The target is the archaeal H/ACA RNA-protein complex protein Gar1: MLLFKSMGLLGKVLHLSKSGNIIVSSSKIRKLPRTGAKTFDSDRNTVGKISEVFGPVSSPYISVKPVKKDNDTLLGKMVYV

The starting antibody Fv, with heavy (HC) and light (LC) chains each numbered sequentially: VH: QVQLQHSGGGLEQPGGSLRISCAASGFTFDDYASSWVRQAPGKGLQWVSTIGPDPEDLHYADSVRGRFTVSRDTSKNMVYLQMNSLRVEDTALYYCVKSRDTRQFWGQGTLVTVSS VL: DIQMTQSPATLSVSPGETVTLSCRASQSIDNFLAWYRHKAGQAPMILVSGASNRQSGAPARFSGSGYGTEFTLTITSLQSEDFAVYYCLQYYTFSTTFGQGTKVEVK

Folding the sequences together gives this model.
Amino acid sequence: MLLFKSMGLLGKVLHLSKSGNIIVSSSKIRKLPRTGAKTFDSDRNTVGKISEVFGPVSSPYISVKPVKKDNDTLLGKMVYV
Amino acid sequence: QVQLQHSGGGLEQPGGSLRISCAASGFTFDDYASSWVRQAPGKGLQWVSTIGPDPEDLHYADSVRGRFTVSRDTSKNMVYLQMNSLRVEDTALYYCVKSRDTRQFWGQGTLVTVSS
Amino acid sequence: DIQMTQSPATLSVSPGETVTLSCRASQSIDNFLAWYRHKAGQAPMILVSGASNRQSGAPARFSGSGYGTEFTLTITSLQSEDFAVYYCLQYYTFSTTFGQGTKVEVK
Repeated sequence: MLLFKSMGLLGKVLHLSKSGNIIVSSSKIRKLPRTGAKTFDSDRNTVGKISEVFGPVSSPYISVKPVKKDNDTLLGKMVYV
Repeated sequence: QVQLQHSGGGLEQPGGSLRISCAASGFTFDDYASSWVRQAPGKGLQWVSTIGPDPEDLHYADSVRGRFTVSRDTSKNMVYLQMNSLRVEDTALYYCVKSRDTRQFWGQGTLVTVSS
Repeated sequence: DIQMTQSPATLSVSPGETVTLSCRASQSIDNFLAWYRHKAGQAPMILVSGASNRQSGAPARFSGSGYGTEFTLTITSLQSEDFAVYYCLQYYTFSTTFGQGTKVEVK
């Protein structure tokens, strides 16, 4: 993070949905994230792709369709675009 | 004119605590990450910690995780590094760095000495 | 953590010479590699990011190259201010790591 060009903070992982999607509480976002955008953890591992943006306009929730099953270790962690 | 002013360095014993600070002036660092980078005597540069534009976006090197806490006070344009459980190997010149993408501003550094 | 190994450790050269510094990553970091010059008594200065993108304020004599695990910095026509320590930095992960440095000293 001392030097970072291609990833911005998306937000914190709140919980998993019943379908296994990762629900992210957005940070203050200057641009709405695009559906289909890849998401990453702090080690640049692919977490998944944004499937839906919903909730309040000023602080939306984001649903991420994961590339892996069993994403419990992401709970409470930050994810990035 | 941008200035990053360091304070709070000094001598401490192993197991002790110290807080170092970095005050920014002449610029508002919205959207900037704030980082601490250190250099031990005769050694190279080592990244220590970063706080992102979002204050919950916190990152630490393994060697300091659980002992050091980075924080900021946006209203005062200040960044802090609280150093607990200090070790002799934490002896270094500590730089604060403000960065956005590849644009960076560096302070002059403050010396922290940990010695019995 | 991703380990960064620089070579040589020390390089003794004369002003006006061309030198190439090397940096190797312990795993692929794509092009997420930066180069810094650190002159004694001053803060480090970023020269290159993205392996090859020379930064604003960095002299044109600096050029970077590489992808994956092997990277180089080339300095043409060394100037007096170029006798310093050079660091590579990986920023592929947020736990960013510097190489141990290459000291460029006057012969």

All structures and effects on binding here are computational predictions, not measurements.

## Round 1: LC 49

With leucine in place of LC Ser49, the design ranks better and becomes the parent. This framework serine only grazes target Leu3, and the leucine finds no lasting contact, so the benefit is probably indirect. LC Phe32 now packs against target Ser6, and the backbones of LC Tyr91 and Tyr92 hydrogen-bond to it. Meanwhile HC Asp31 loses its salt bridge to target Arg30, and HC Asp57 and His59 leave target Met1.

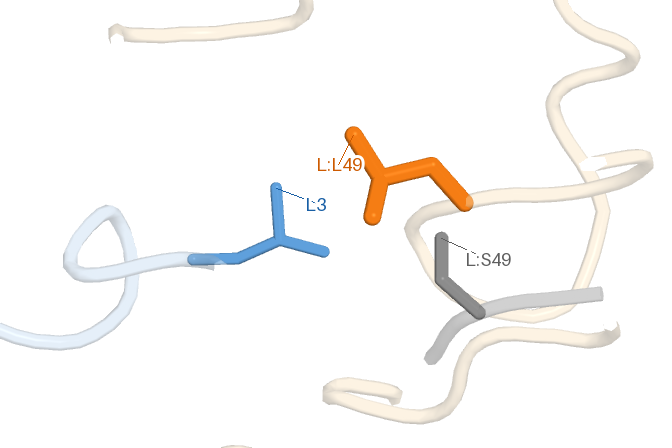
Leucine in place of LC Ser49 near target Leu3, with the old side chain gray, the new one orange and target residues blue. The close-ups each come from a single predicted structure, whose polar contacts are dashed; only those that persist from model to model count as bonds in the text.

## Round 2: HC 35 and LC 96

Glutamine in place of HC Ser35 and methionine in place of LC Thr96 make the modelled interface deteriorate sharply. In the parent, both small residues brush target Leu2, and the serine also brushes Met1. The variant has no reliable placement on the target. Longer side chains may crowd the target's N-terminus, though either mutation could be responsible.

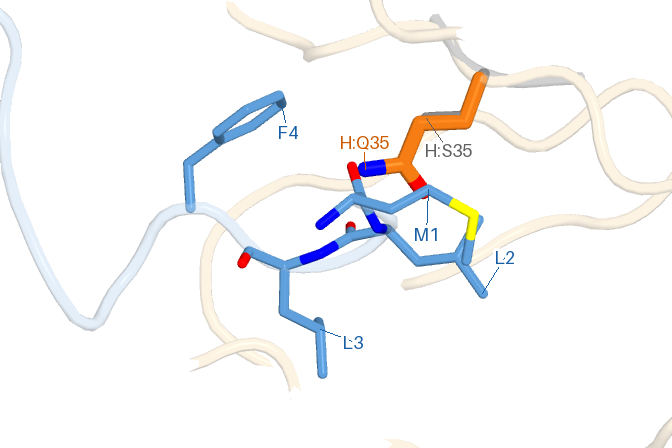
Glutamine in place of HC Ser35, overlaid on the parent's pose, with target Met1 to Phe4.

## Round 3: HC 57 and 102, LC 92

This round puts lysine in place of HC Asp57, asparagine in place of HC Thr102 and phenylalanine in place of LC Tyr92. It ranks far worse, and no dependable complex emerges. The parent's Asp57 packs against target Leu9 and Tyr80 and hydrogen-bonds to the latter. Lysine reverses its charge and cannot accept a hydrogen bond, making it a plausible culprit. However, LC Tyr92 also engages target Ser6 and Arg44; only HC Thr102 lacks a regular partner.

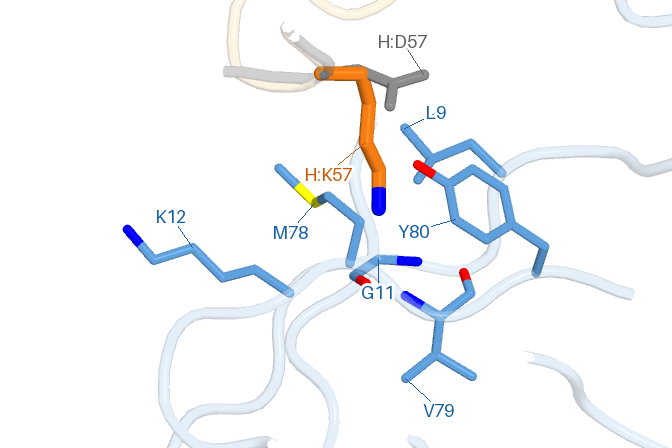
Lysine in place of HC Asp57, overlaid on the parent's pose, with target residues including Leu9, Lys12 and Tyr80.

## Round 4: HC 50, LC 93 and 96

Computed binding falls steeply with leucine in place of HC Thr50, tyrosine in place of LC Thr93 and valine in place of LC Thr96. In the parent, HC 50 skims target Met1, LC 93 rests on Asp43 and LC 96 skims Leu2. The variant's position is too uncertain to show new contacts. All the replacements are more hydrophobic, which may suit these sites poorly.

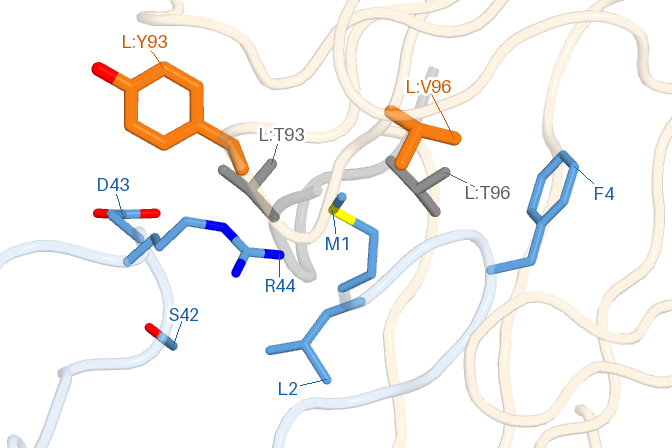
Tyrosine in place of LC Thr93 and valine in place of LC Thr96, with target residues including Leu2 and Asp43.

## Round 5: HC 57 and LC 94

Given leucine in place of both HC Asp57 and LC Phe94, the design ranks worse. LC Leu94 keeps the packing on target Met7, Ser42 and Tyr80 and the backbone hydrogen bond with Ser42, and adds Leu2. HC Leu57 still touches target Leu9 and Tyr80 and reaches Met1, but cannot hydrogen-bond to Tyr80. Losing that bond may outweigh the extra packing, which also includes LC Leu89 against target Phe4.

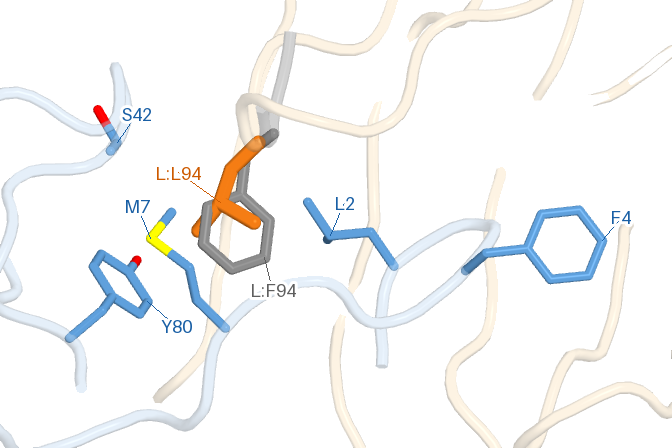
Leucine in place of LC Phe94, with target Leu2, Phe4, Met7, Ser42 and Tyr80.

## Round 6: HC 57

Phenylalanine in place of HC Asp57, on its own, sends computed binding far down. No trustworthy pose remains. An aromatic ring might seem a good match for target Leu9 and Tyr80, but it adds bulk and removes the hydrogen bond acceptor. Together with the lysine and leucine variants, this suggests that the site favors a compact polar partner for Tyr80.

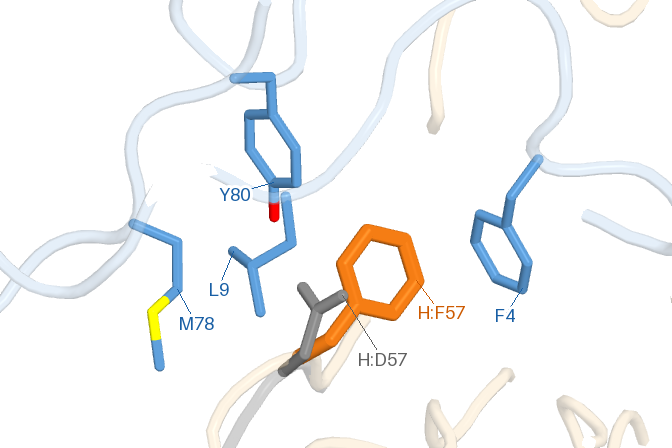
Phenylalanine in place of HC Asp57, overlaid on the parent's pose, with target Phe4, Leu9, Met78 and Tyr80.

## Round 7: HC 54, LC 32 and 92

The mutations are tryptophan in place of HC Asp54, isoleucine in place of LC Phe32 and tryptophan in place of LC Tyr92. The modelled interface deteriorates badly, and the Fv cannot be placed with confidence. In the parent, these residues meet target Leu9, Ser6, and both Ser6 and Arg44, respectively. Large indole rings could disturb both patches, but their effects cannot be separated from the loss of the LC Phe32 ring.

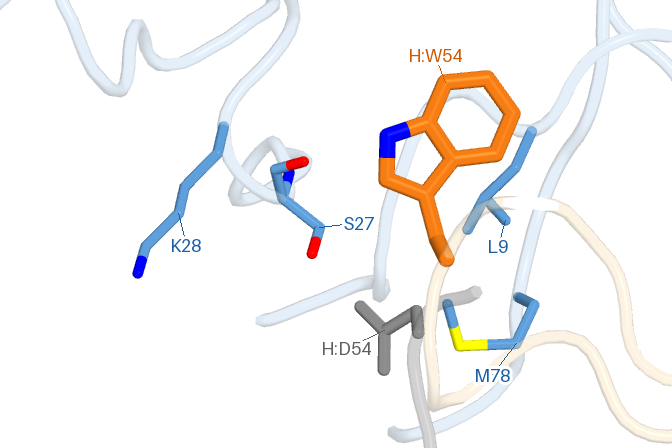
Tryptophan in place of HC Asp54, with target Leu9, Ser27, Lys28 and Met78.

## Round 8: LC 91 and 92

Isoleucine in place of LC Tyr91, with glutamine in place of LC Tyr92, ranks much worse. Both tyrosines hydrogen-bond to target Ser6 through their backbones, and Tyr92 also bonds to and packs against target Arg44. Backbone bonds can in principle survive substitution, yet this variant has no convincing pose. Perhaps the rings help hold CDR-L3 in the shape those bonds require.

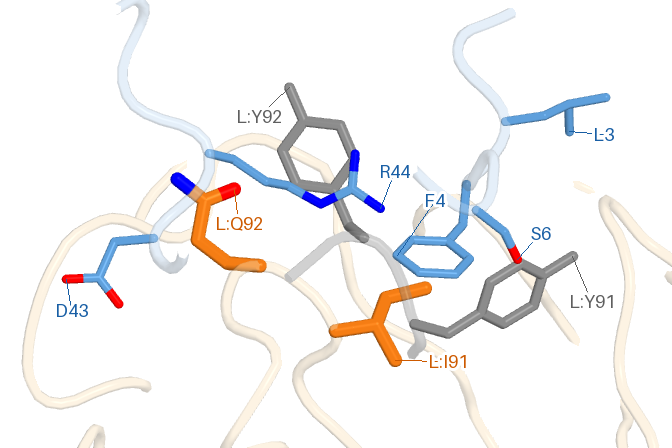
Isoleucine in place of LC Tyr91 and glutamine in place of LC Tyr92, with target residues including Ser6 and Arg44.

## Round 9: HC 33

The modelled interface improves with glutamate in place of HC Ala33, and this design becomes the parent. The alanine has no consistent contact, while the glutamate just reaches target Lys5, a complementary charge. The pose shifts: HC Ser99 packs on target Phe4, and HC Asp101 packs on Leu3 and forms a backbone hydrogen bond with Phe4. The gain may owe more to this reseating than to the glancing lysine contact.

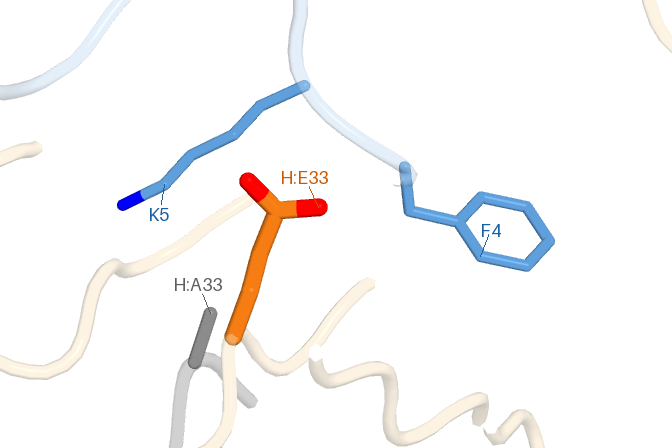
Glutamate in place of HC Ala33, with target Phe4 and Lys5.

## Round 10: HC 56, LC 92 and 95

Proline in place of HC Glu56, threonine in place of LC Tyr92 and aspartate in place of LC Ser95 bring a large drop in computed binding. Without a reliable pose, several explanations stay open. Proline cannot keep the salt bridge to target Lys12, threonine offers target Arg44 less surface, and aspartate puts a negative charge where the serine grazes target Asp43.

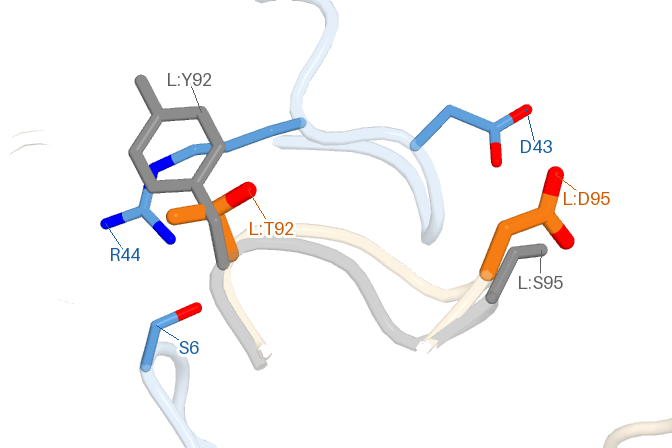
Threonine in place of LC Tyr92 and aspartate in place of LC Ser95, overlaid on the parent's pose, with target Ser6, Asp43 and Arg44.

## Round 11: HC 34 and LC 94

With leucine in place of both HC Ser34 and LC Phe94, computed binding goes up, and both mutations carry forward. HC 34 makes no steady contact before or after. LC Leu94 preserves the phenylalanine's contacts and adds target Lys5. As the pose moves, HC Asp54 trades target Leu9 for Met78, HC Gln104 replaces Asp101 against Leu3, HC Ser99 leaves Phe4, and LC Phe32 reaches Arg44. Leu94 is evidently tolerated here, which points suspicion for round 5 toward HC Leu57.

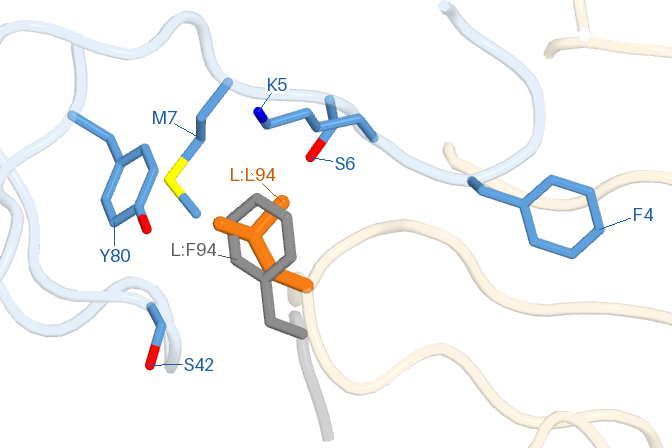
Leucine in place of LC Phe94, with target residues including Lys5, Met7, Ser42 and Tyr80.

## Round 12: HC 33 and 50, LC 96

Alanine in place of HC Glu33, aspartate in place of HC Thr50 and serine in place of LC Thr96 together rank better, giving the next parent. The reversion sacrifices a salt bridge that Glu33 has by now formed with target Lys5. In another shifted pose, HC Asp50 packs on target Met1 and Leu2 and hydrogen-bonds to the Leu2 backbone, where threonine had no stable contact. LC Ser96 packs on Met1 and bonds to its backbone, and HC Trp47 joins in against Met1. Small polar groups seem well suited to anchoring this exposed main chain, though no mutation can be credited alone.

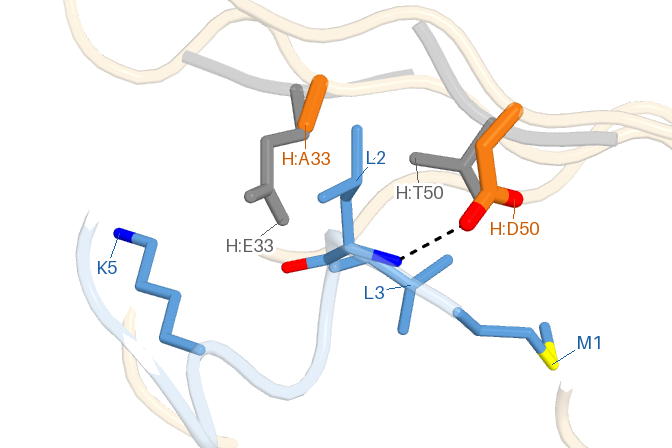
Alanine in place of HC Glu33 and aspartate in place of HC Thr50, with target Met1, Leu2, Leu3 and Lys5.

## Round 13: LC 89 and 94

The design ranks far worse with glutamine in place of LC Leu89 and tyrosine in place of LC Leu94. In the parent, Leu89 packs on target Met1 and Phe4, while Leu94 lies against Leu2, Met7, Ser42 and Tyr80 and makes backbone bonds with Met1 and Ser42. The variant adopts a different pose in which neither new residue holds a contact. Added polarity may be unwelcome at these largely hydrophobic sites.

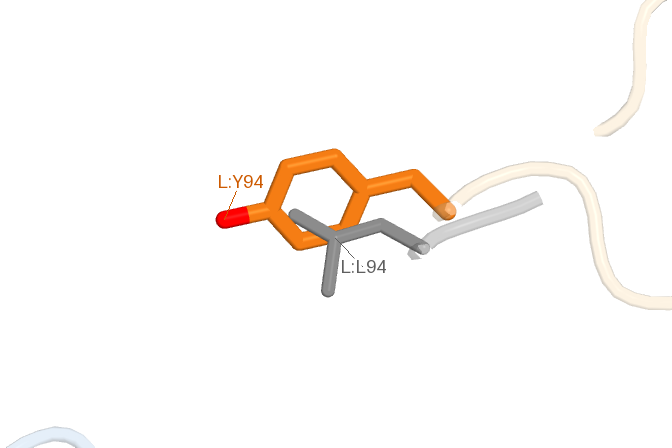
Tyrosine in place of LC Leu94, with the parent overlaid on the new pose and no target residue close enough to draw.

## Round 14: HC 29, 50 and 99

Here tyrosine goes in place of HC Phe29, asparagine in place of HC Asp50 and leucine in place of HC Ser99. The modelled interface deteriorates greatly. Asn50 still packs on target Leu2 but loses Met1 and the bond to the Leu2 backbone. Leu99 exchanges the serine's bond to the target Leu3 backbone for packing on Phe4, and Tyr29 merely brushes target Arg30. New hydrophobic contacts apparently fail to compensate for the lost main-chain anchors.

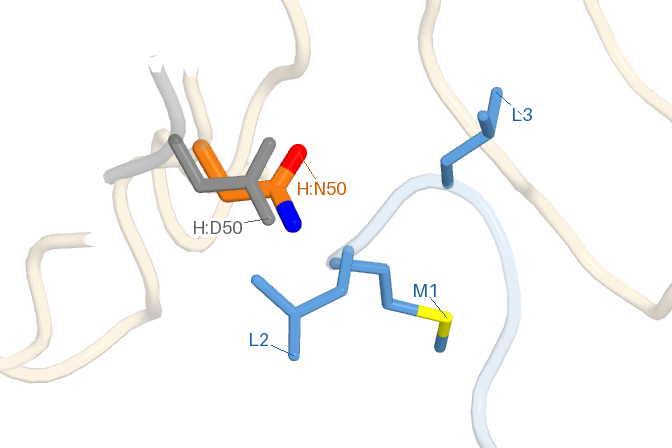
Asparagine in place of HC Asp50, with target Met1, Leu2 and Leu3.

## Round 15: HC 99, LC 92 and 96

Computed binding plunges with aspartate in place of HC Ser99, alanine in place of LC Tyr92 and glutamate in place of LC Ser96. No credible complex is predicted. The parent's serines bond to the backbones of target Leu3 and Met1, respectively, and carboxylates may be costly to bury there. Alanine also strips away the ring at a position that packs on target Arg44.

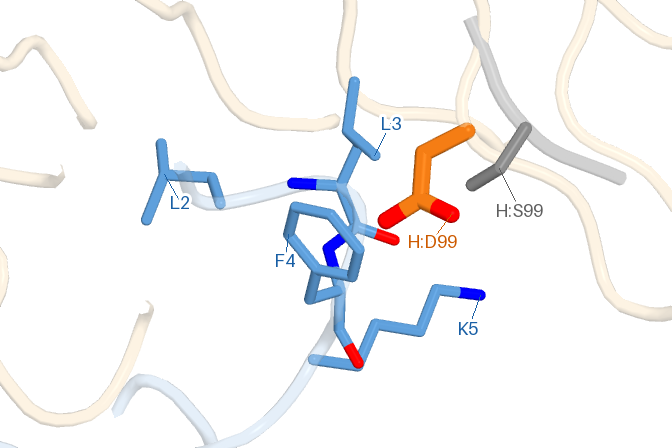
Aspartate in place of HC Ser99, overlaid on the parent's pose, with target Leu2 to Lys5.

## Round 16: HC 51, LC 89 and 94

Methionine in place of HC Ile51, glutamate in place of LC Leu89 and arginine in place of LC Leu94 rank far below the parent. The pose is again unresolved. HC Ile51 only grazes target Leu2, so the likelier cause is charge replacing the leucines that cover target Met1, Phe4, Met7 and Tyr80. That reading agrees with round 13.

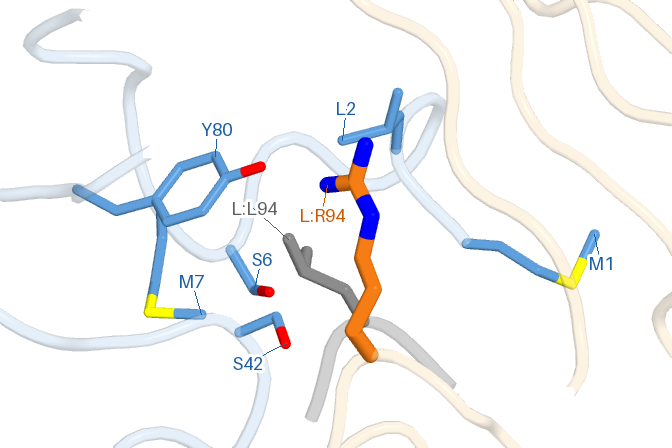
Arginine in place of LC Leu94, overlaid on the parent's pose, with target residues including Met7, Ser42 and Tyr80.

## Round 17: HC 53 and 97, LC 34

With aspartate in place of HC Pro53, isoleucine in place of HC Val97 and valine in place of LC Ala34, the modelled interface improves, and all are kept. HC 53 stays out of regular contact. HC Ile97 and LC Val34 retain their partners, target Leu3 and Phe4, and their modest extra bulk may tighten the fit. HC Asp30 gains target Lys5 and HC Ser35 gains Met1, while HC Asp57 leaves Leu2 and LC Leu89 leaves Met1.

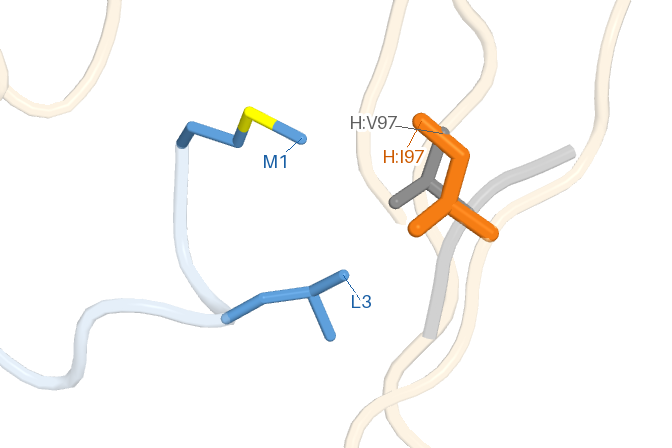
Isoleucine in place of HC Val97, with target Met1 and Leu3.

## The resulting design

The best design overall comes from round 17: VH: QVQLQHSGGGLEQPGGSLRISCAASGFTFDDYALSWVRQAPGKGLQWVSDIGDDPEDLHYADSVRGRFTVSRDTSKNMVYLQMNSLRVEDTALYYCIKSRDTRQFWGQGTLVTVSS VL: DIQMTQSPATLSVSPGETVTLSCRASQSIDNFLVWYRHKAGQAPMILVLGASNRQSGAPARFSGSGYGTEFTLTITSLQSEDFAVYYCLQYYTLSSTFGQGTKVEVK

It ranks far better than the start and has a confidently predicted interface. It carries HC Leu34, Asp50, Asp53 and Ile97, and LC Val34, Leu49, Leu94 and Ser96.

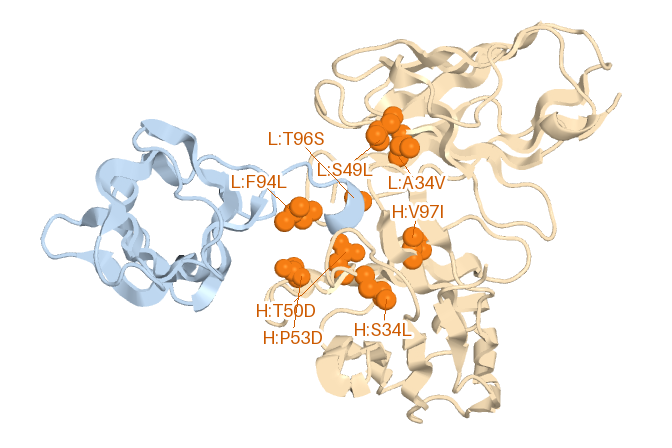
The final complex, with the target pale blue, the binder pale orange and side chains that differ from the start as orange spheres.

## What Gar1 wants from a binder

The predictions favor a binder that encloses the target's N-terminal Met1 to Phe4. Hydrophobic residues suit its side chains: HC Trp47 against Met1, HC Ile97 against Leu3, and LC Val34, Leu49, Leu89 and Tyr91 around Phe4. Its backbone is best served by small polar partners, HC Asp50 and LC Ser96.

Nearby, the models favor a nonpolar residue at LC 94 against target Met7 and Tyr80, and CDR-L3 backbone bonds to target Ser6, Ser42 and Arg44. HC Asp57 hydrogen-bonds to target Tyr80, while acidic HC Asp30 and Glu56 pair with target Lys5 and Lys12.

The clearest thing to avoid is bulk without a hydrogen bond acceptor at HC 57. Combined mutations give more tentative warnings against polar or charged residues at LC 89 and 94, larger or more hydrophobic ones at LC 96, and replacing HC Asp50, HC Ser99 or LC Tyr92.